Q: The target is the sulfur relay protein TusB/DsrH from Spongiibacter: MTLHILQTRQSLQRALPAIAAEDCLLLLADACYLALSDTLPKSHSVYALTDDAILRGITLPDTISGIDMAEFVELSGQHTHSASW

The starting binder is a nanobody, numbered sequentially along its chain: DVQLVESGGGLVHPGGSLRLSCAASGRTFRRYGMGWFRQAPGKDREFVAAINQSGDSTYYADSVQGRFTISRDNDKNSVYLQMNSLKPEDTAVYYCAALIGDVIHDEERWYHYWGRGTQVTVSS

This is the structural model for those sequences.
């Protein structure tokens, strides 16, 4: 089970071939703009760092779970692997 | 981390009712989505019900829809499963599970923390 950390708008396209059925996505920084488009896989859990979304004026849709830094650390500990894109 | 302890299991006749409780300790309970799963002898563990952080969104397996109700009390760090109209096929060990975040999932792979389970037996 891998946590895929997306940091830019282009990160999703790079990560897509590596996303397995049980993997999760986390939106950081400019990847939070992906929340405004219909490009994220609907079959996976998607998280976003709430502070990064707020800083960019993004209201997260109900399909994306906003988390804080402590929850990010906890989530990372629950995955056997993390990959940054 | 959070520790989960189920209680309220037991033996009940068909058509009866039971209320399961799951007490959480550790990190702030209100920040977890919660679910109930069950495992009958010789079968895979299967989804029963899930509830989001606030408790205002719930989801149920087809086999329990209309008979079971999931609820939570964030002040008591607890989640509940009210089971009505119990059938012999509801016999299983029932597990409480937690996931980080405010989403609902019906597959066990998404849940990060698990209780030890409580036995429910529906028999004549």
């Amino acid at each position: 089970m891998t946590l895929h950390i997306l940091q830019t708008r282009q990160s999703l396209q790079r990560a897509l071939p590596a996303i397995a059925a049980e993997d999760c996505l986390l939106l950081l920084a400019d990847a939070c703009y992906l929340a405004l488009s219909d490009t994220l896989p609907k079959s996976h859990s998607v998280y976003a760092l709430t502070d990064d979304a707020i800083l960019r004026g993004i209201t997260l849709p109900d399909t994306i779970s906003g988390i804080d830094m402590a929850e990010f650390v906890e989530l990372s500990g629950q995955h056997t692997h993390s990959a940054s894109w | 981390d959070v520790q989960l302890v189920e209680s309220g299991g037991g033996l009940v006749h068909p058509g009866g009712s039971l209320r399961l409780s799951c007490a959480a300790s550790g990190r702030t309970f209100r920040r977890y989505g919660m679910g109930w799963f069950r495992q009958a002898p010789g079968k895979d563990r299967e989804f029963v019900a899930a509830i989001n952080q606030s408790g205002d969104s719930t989801y149920y397996a087809d086999s329990v829809q209309g008979r079971f109700t999931i609820s939570r009390d964030n002040d008591k760090n607890s989640v509940y499963l009210q089971m009505n109209s119990l059938k012999p096929e509801d016999t299983a060990v029932y597990y409480c599970a937690a996931l980080i975040g405010d989403v609902i999932h019906d597959e066990e792979r998404w849940y990060h923390y698990w209780g030890r389970g409580t036995q429910v037996t529906v028999s004549s």

A: All structures and binding effects here are model predictions, not experimental findings.

Q: Is a candidate with histidine in place of Leu99, glutamate in place of Ile100 and phenylalanine in place of His112, all in the binder's CDR3, an upgrade?

A: No, a predicted downgrade. Originally, Ile100 rests against target Glu71, Glu74 and Leu75, His112 touches target Gln78, and Leu99 has no lasting contact. The candidate cannot be placed reliably. Glutamate may be repelled by those acidic neighbours, but its effect is not isolated.

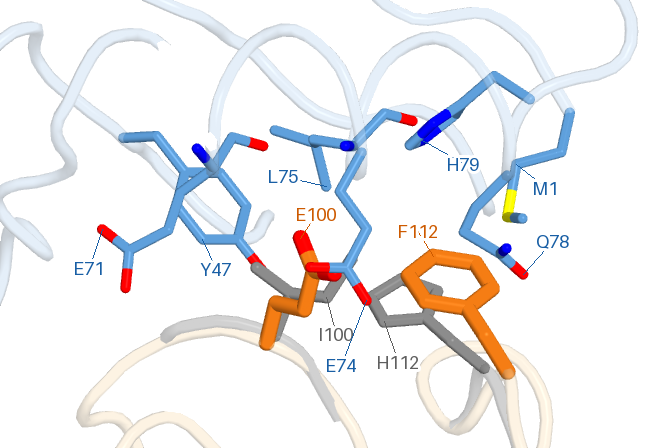
Glutamate for Ile100 and phenylalanine for His112 are overlaid on the earlier pose near target Glu71, Glu74 and Gln78, with old side chains gray, new ones orange and target residues blue. Throughout, dashed lines are the polar contacts of just the one model drawn; the text follows the consensus of the predictions, so the two can differ.

Q: Does arginine in place of Gln53, in CDR2, render the binder less effective at binding the target?

A: No, it is predicted to be far more effective, and becomes the current lead. Glutamine has no steady partner, whereas the longer, positively charged arginine forms a salt bridge with target Glu71, the likely source of the gain. Binder Asp102 also adds contacts with target Gly66, and binder Val103 with target Asp62.

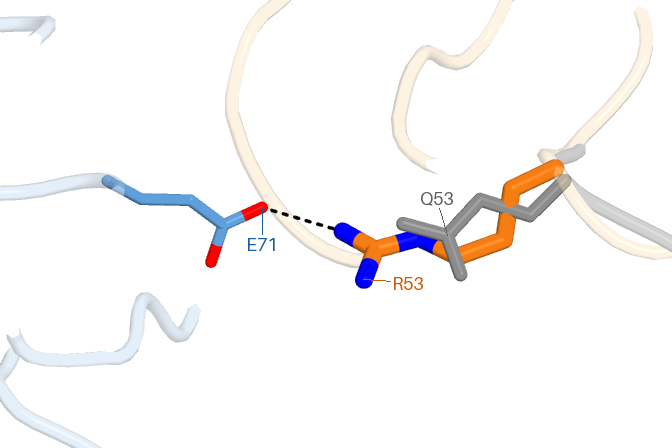
Arginine for Gln53 is shown with target Glu71, the old binder overlaid on the new pose.

Q: What's the effect on binding of tryptophan in place of Tyr32, glycine in place of Arg53 and glutamate in place of Asp102?

A: Negative, and strongly so in the prediction. The pose shifts, and glycine gives up the salt bridge to target Glu71. In CDR1, tryptophan hydrogen-bonds to target Glu71 where tyrosine bonds to Glu74, while in CDR3, glutamate loses aspartate's hold on target Gly66. Any of these could contribute.

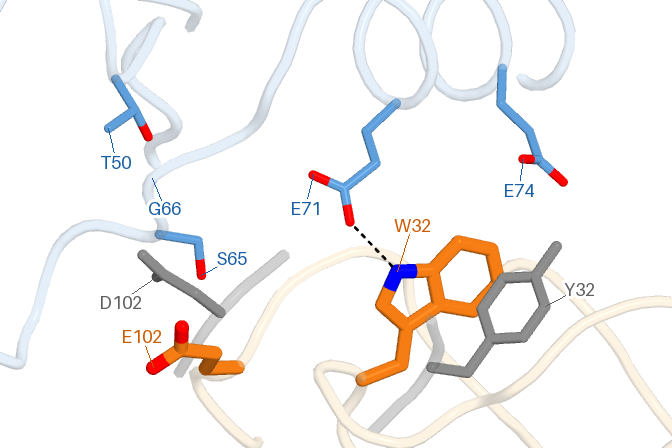
Glutamate for Asp102 and tryptophan for Tyr32 appear with target Ser65, Gly66, Glu71 and Glu74.

Q: Is tyrosine in place of Trp110, in CDR3, an upgrade?

A: No, a large computed downgrade. Tryptophan lies across target Ser45, Val46, Tyr47 and Ser65. Tyrosine keeps the packing against Ser45 and Tyr47 and hydrogen-bonds to the target backbone at Val46 and Thr63. Those bonds apparently cannot replace the coverage of the broader ring.

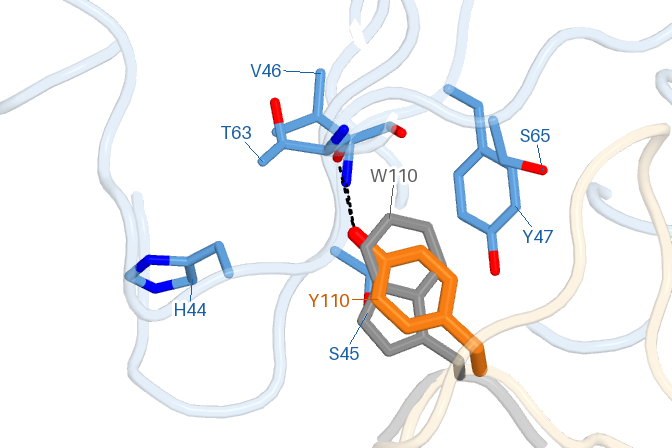
Tyrosine for Trp110 appears with target Ser45, Val46, Tyr47, Thr63 and Ser65.

Q: Does glutamate in place of Asp102, on its own, make the binder less effective?

A: Yes, less effective in the model. Glutamate keeps the main-chain bonds to target Ser65 and Gly66 and reaches target Thr50, but loses aspartate's side-chain hydrogen bond to the Gly66 backbone. The shorter acid seems to fit this spot better.

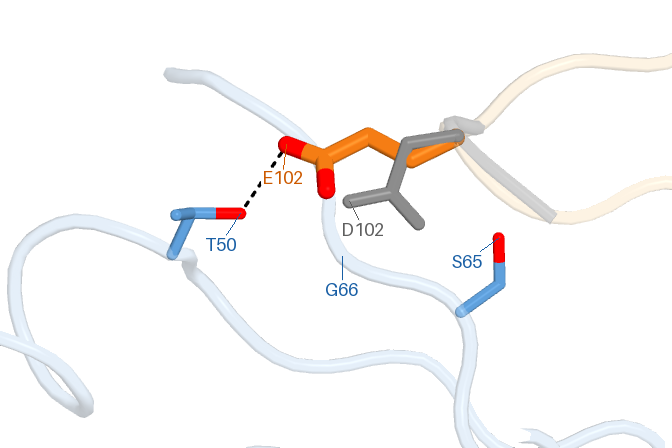
Glutamate for Asp102 is drawn with target Thr50, Ser65 and Gly66.

Q: What's the effect, of leucine in place of Arg31, alanine in place of Arg53 and arginine in place of Tyr113?

A: Negative, by a wide predicted margin. The binder takes a different pose, without the salt bridges from its Arg31 and Arg53 to target Asp68 and Glu71. Leucine, in CDR1, settles against target Tyr47, Ile67, Glu71 and Leu75, while the new CDR3 arginine only grazes target Gln78. The added packing evidently fails to offset the combined losses.

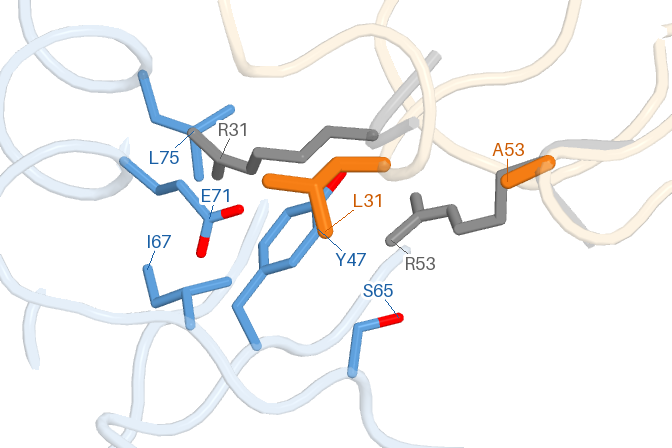
Leucine for Arg31 and alanine for Arg53 appear with target Tyr47, Ile67, Glu71 and Leu75, the old binder overlaid on the new pose.

Q: Is arginine in place of Tyr113 an upgrade by itself?

A: No, it is modelled as a steep downgrade. Tyrosine lies against target Glu74 and Gln78 and hydrogen-bonds to them; arginine retains only packing with Gln78. Binder His112 also loses touch with target Leu75. A ring seems more useful here than a positive charge, despite the nearby acid.

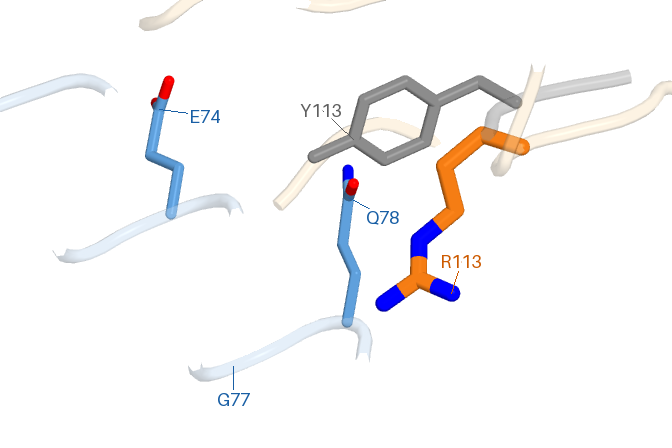
Arginine for Tyr113 is shown with target Glu74, Gly77 and Gln78.

Q: Does lysine in place of Tyr32 render the binder less effective?

A: No, more effective according to the prediction, so it joins Arg53 in the current lead. Tyrosine's hydrogen bond and packing with target Glu74 give way to a salt bridge. From this CDR1 position, matching the acid with an opposite charge appears to be worth more than ring contact.

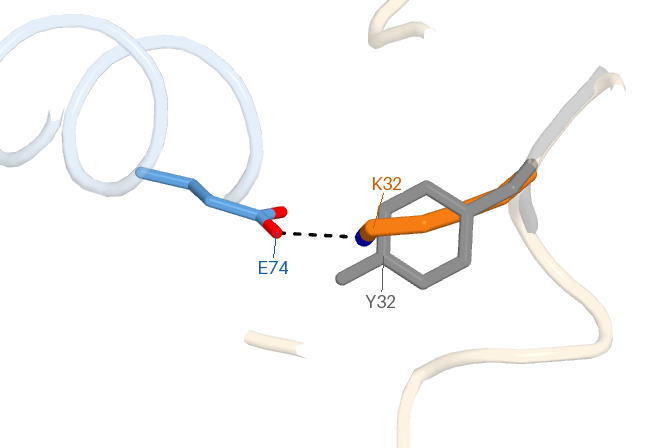
Lysine for Tyr32 is shown beside target Glu74.

Q: How do lysine in place of Ile100, serine in place of Arg109 and valine in place of His112 affect binding?

A: Negatively, with a large expected loss. In the current lead, these CDR3 residues cover much of the site: Ile100 meets the target helix around Glu74, Arg109 the target loop from Lys42 to Ser45, and His112 target Tyr47, Leu75 and Gln78. No dependable pose emerges for the candidate, so contacts cannot show which substitution matters most.

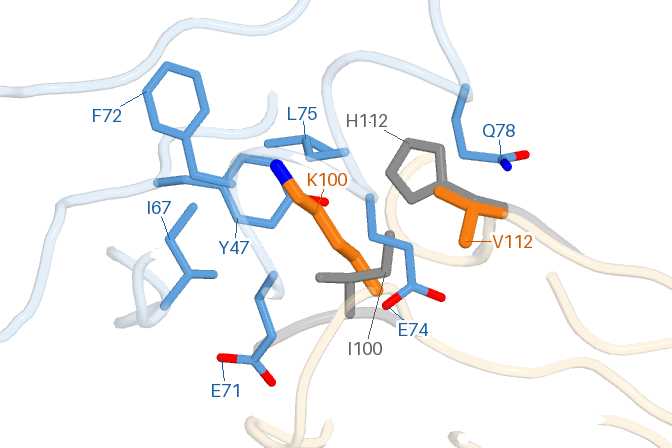
Lysine for Ile100 and valine for His112 are overlaid on the earlier pose near target Tyr47, Glu71, Leu75 and Gln78.

Q: Is tyrosine in place of His112 an upgrade?

A: No, a major predicted downgrade. Histidine hydrogen-bonds to target Tyr47 and sits against Leu75 and Gln78. Tyrosine instead meets target Glu71 and Glu74, with the binder in a different pose. Perhaps the larger ring is hard to accommodate among these particular neighbours.

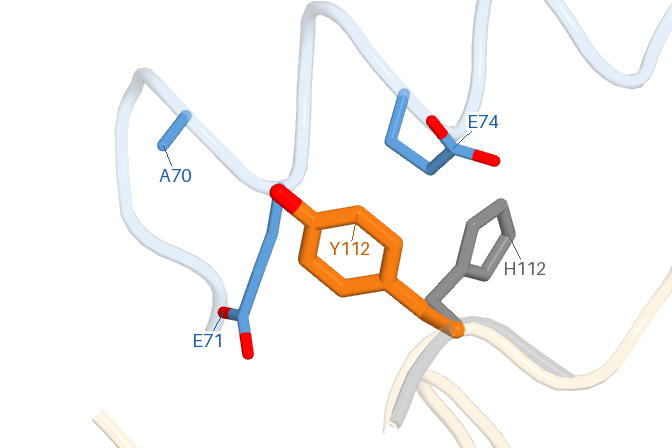
Tyrosine for His112 appears with target Ala70, Glu71 and Glu74, the old binder overlaid on the new pose.

Q: Does leucine in place of Ile100 make the binder less effective?

A: Yes, far less effective, as computed. Leucine keeps isoleucine's contacts with target Glu71, Glu74 and Leu75 and adds Tyr47 and Ile67, but binder Asp102 loses its bonds and packing with target Gly66. Moving the side chain's branch point may reshape the loop, so a conservative substitution can carry a cost further along.

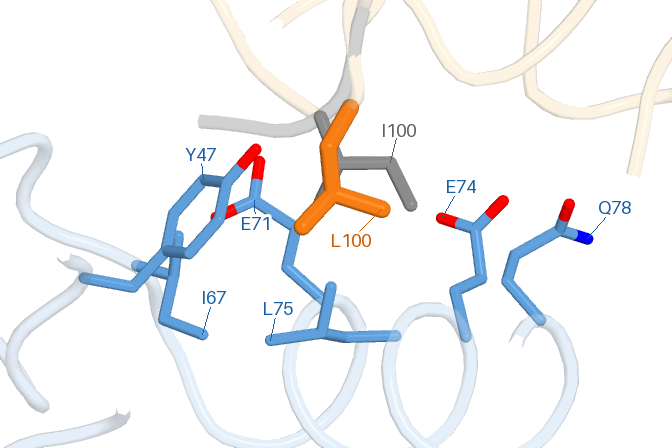
Leucine for Ile100 is drawn among target Tyr47, Ile67, Glu71, Glu74 and Leu75.

Q: What's the effect of arginine in place of Trp110?

A: Negative, heavily so in the model. Arginine leaves tryptophan's seat over target Val46, Tyr47 and Ser65 to hydrogen-bond with the target loop at Ser43, His44 and Ser45. The pose shifts, and binder Asp102 loses its bonds to target Gly66. Polar contacts again seem a poor exchange for a broad ring.

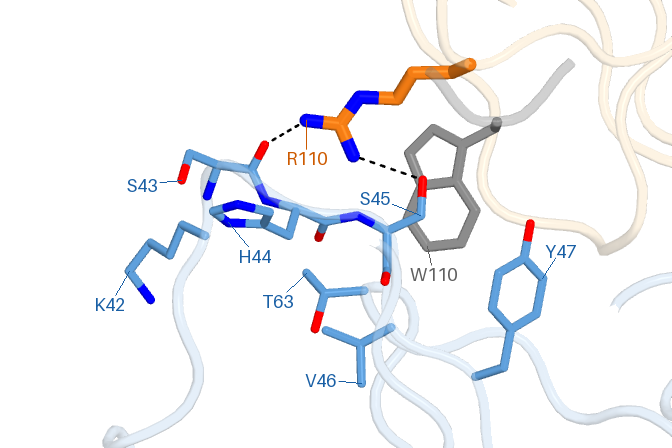
Arginine for Trp110 appears with target Ser43, His44, Ser45, Val46 and Tyr47.

Q: With Lys32 now in the binder, is tyrosine in place of Trp110 an upgrade?

A: No, still a large predicted downgrade. Of tryptophan's packing, only that with target Ser45 survives, alongside a new hydrogen bond to the target backbone at Thr63. The same result in both backgrounds suggests that being aromatic is not enough here, and ring size matters.

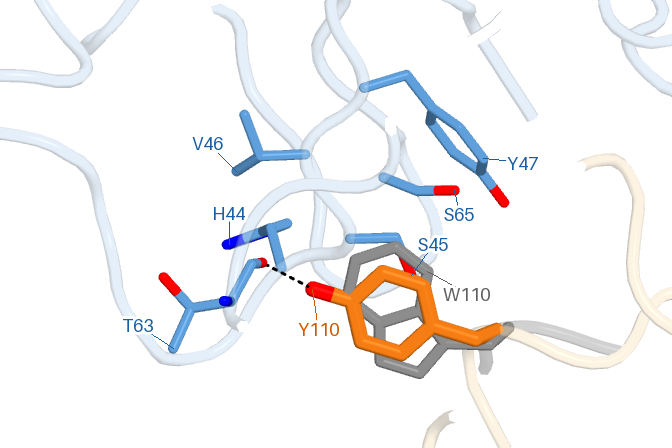
Tyrosine for Trp110 is shown with target Ser45, Tyr47, Thr63 and Ser65.

Q: Does serine in place of Arg109, alone, render the binder less effective?

A: Yes, it is expected to be much less effective. Serine preserves the hydrogen bonds with target Ser45, but loses arginine's bonds to the target backbone at Lys42 and His44 and its packing against Ser43 and His44. It is probably too short to span that loop.

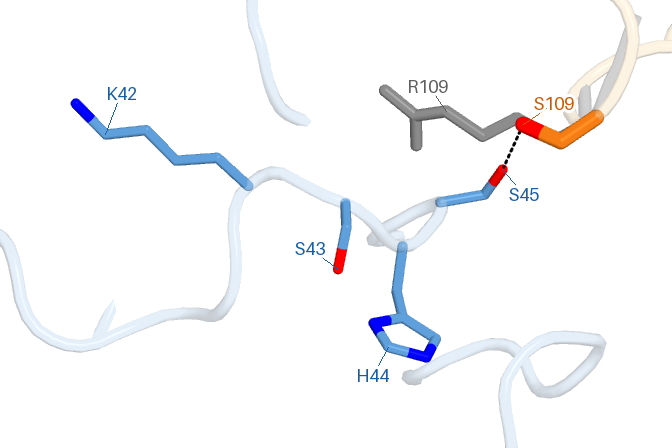
Serine for Arg109 is drawn with target Lys42, Ser43, His44 and Ser45.

Q: What's the effect of threonine in place of Val103, tyrosine in place of His112 and phenylalanine in place of Tyr113?

A: Positive, in the prediction, and all three CDR3 substitutions enter the current lead. Where valine only brushes the target, threonine rests against its Asp62 and Ser65, with a main-chain bond to Ser65. Tyr112 drops histidine's bond to target Tyr47, keeps Leu75 and Gln78, and adds packing and a hydrogen bond with target His79. Phe113 stays against target Glu74 and Gln78 without tyrosine's hydrogen bonds. Since Tyr112 alone fares much worse, its fit seems to depend on one or both companions.

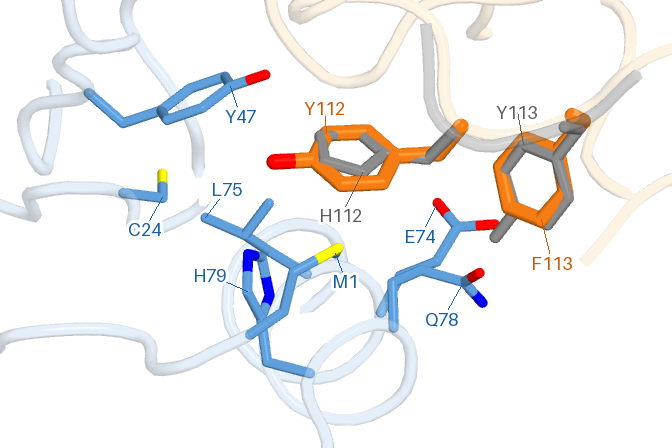
Tyrosine for His112 and phenylalanine for Tyr113 appear with target Glu74, Leu75, Gln78 and His79.

Q: Is isoleucine in place of Tyr112 an upgrade?

A: No, a severe modelled downgrade. Tyrosine engages target Leu75, Gln78 and His79, whereas the candidate's placement is too uncertain to describe. Isoleucine has neither a flat ring nor a hydrogen-bonding side chain, a plausible but unconfirmed explanation.

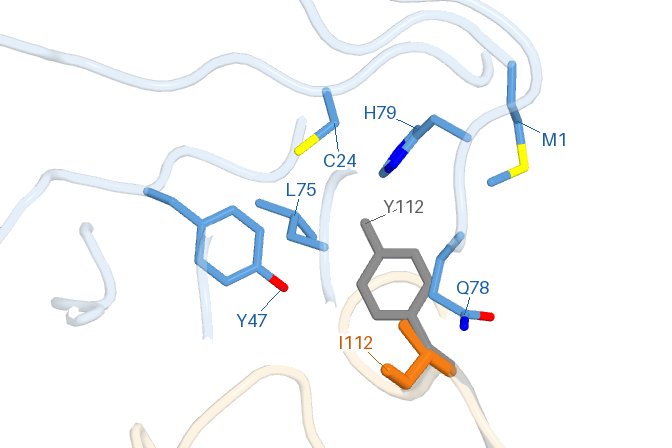
Isoleucine for Tyr112 is overlaid on the earlier pose near target Leu75, Gln78 and His79.

Q: Does glycine in place of Arg109 make the binder less effective?

A: Yes, it is predicted to be less effective. Arginine here bonds to the target backbone at Lys42 and leans on His44, while glycine merely skims target Ser45. As with serine, lost reach is the likely cause.

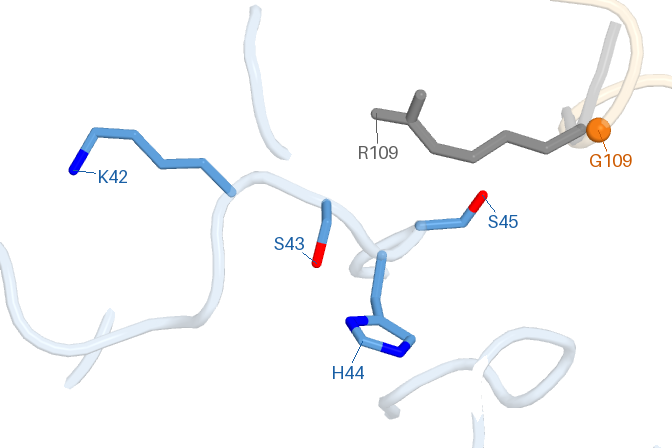
Glycine for Arg109 is shown with target Lys42, Ser43, His44 and Ser45.

Q: Which design comes out best overall?

A: The one carrying Lys32, Arg53, Thr103, Tyr112 and Phe113, which is predicted to bind far better than the start and has a confidently modelled interface: DVQLVESGGGLVHPGGSLRLSCAASGRTFRRKGMGWFRQAPGKDREFVAAINRSGDSTYYADSVQGRFTISRDNDKNSVYLQMNSLKPEDTAVYYCAALIGDTIHDEERWYYFWGRGTQVTVSS

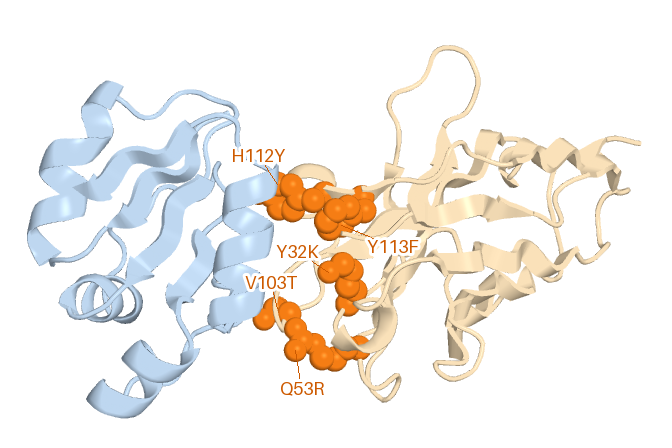
The whole final complex shows the target in pale blue and the binder in pale orange, with side chains that differ from the start as orange spheres.

Q: What does this target want from a binder?

A: The predictions favor positive side chains in CDR1 and CDR2 facing the target's acidic patch: binder Arg31 pairs with target Asp68 and Glu71, binder Lys32 with target Glu74, and binder Arg53 with target Glu71.

In CDR3 they favor a close fit: isoleucine at 100 against the target helix, a short aspartate at 102 for the target backbone at Gly66, a long arginine at 109 to reach the target loop, and a broad tryptophan at 110 over target Ser45 to Tyr47. Binder Thr103, Tyr112 and Phe113 are favored as a set, with the rings lying around target Gln78.

They argue against shortening binder Arg109, lengthening Asp102, putting arginine at 110 or 113, or introducing Tyr112 alone. Even look-alike substitutions, such as leucine at 100 or tyrosine at 110, carry large predicted costs despite making new contacts.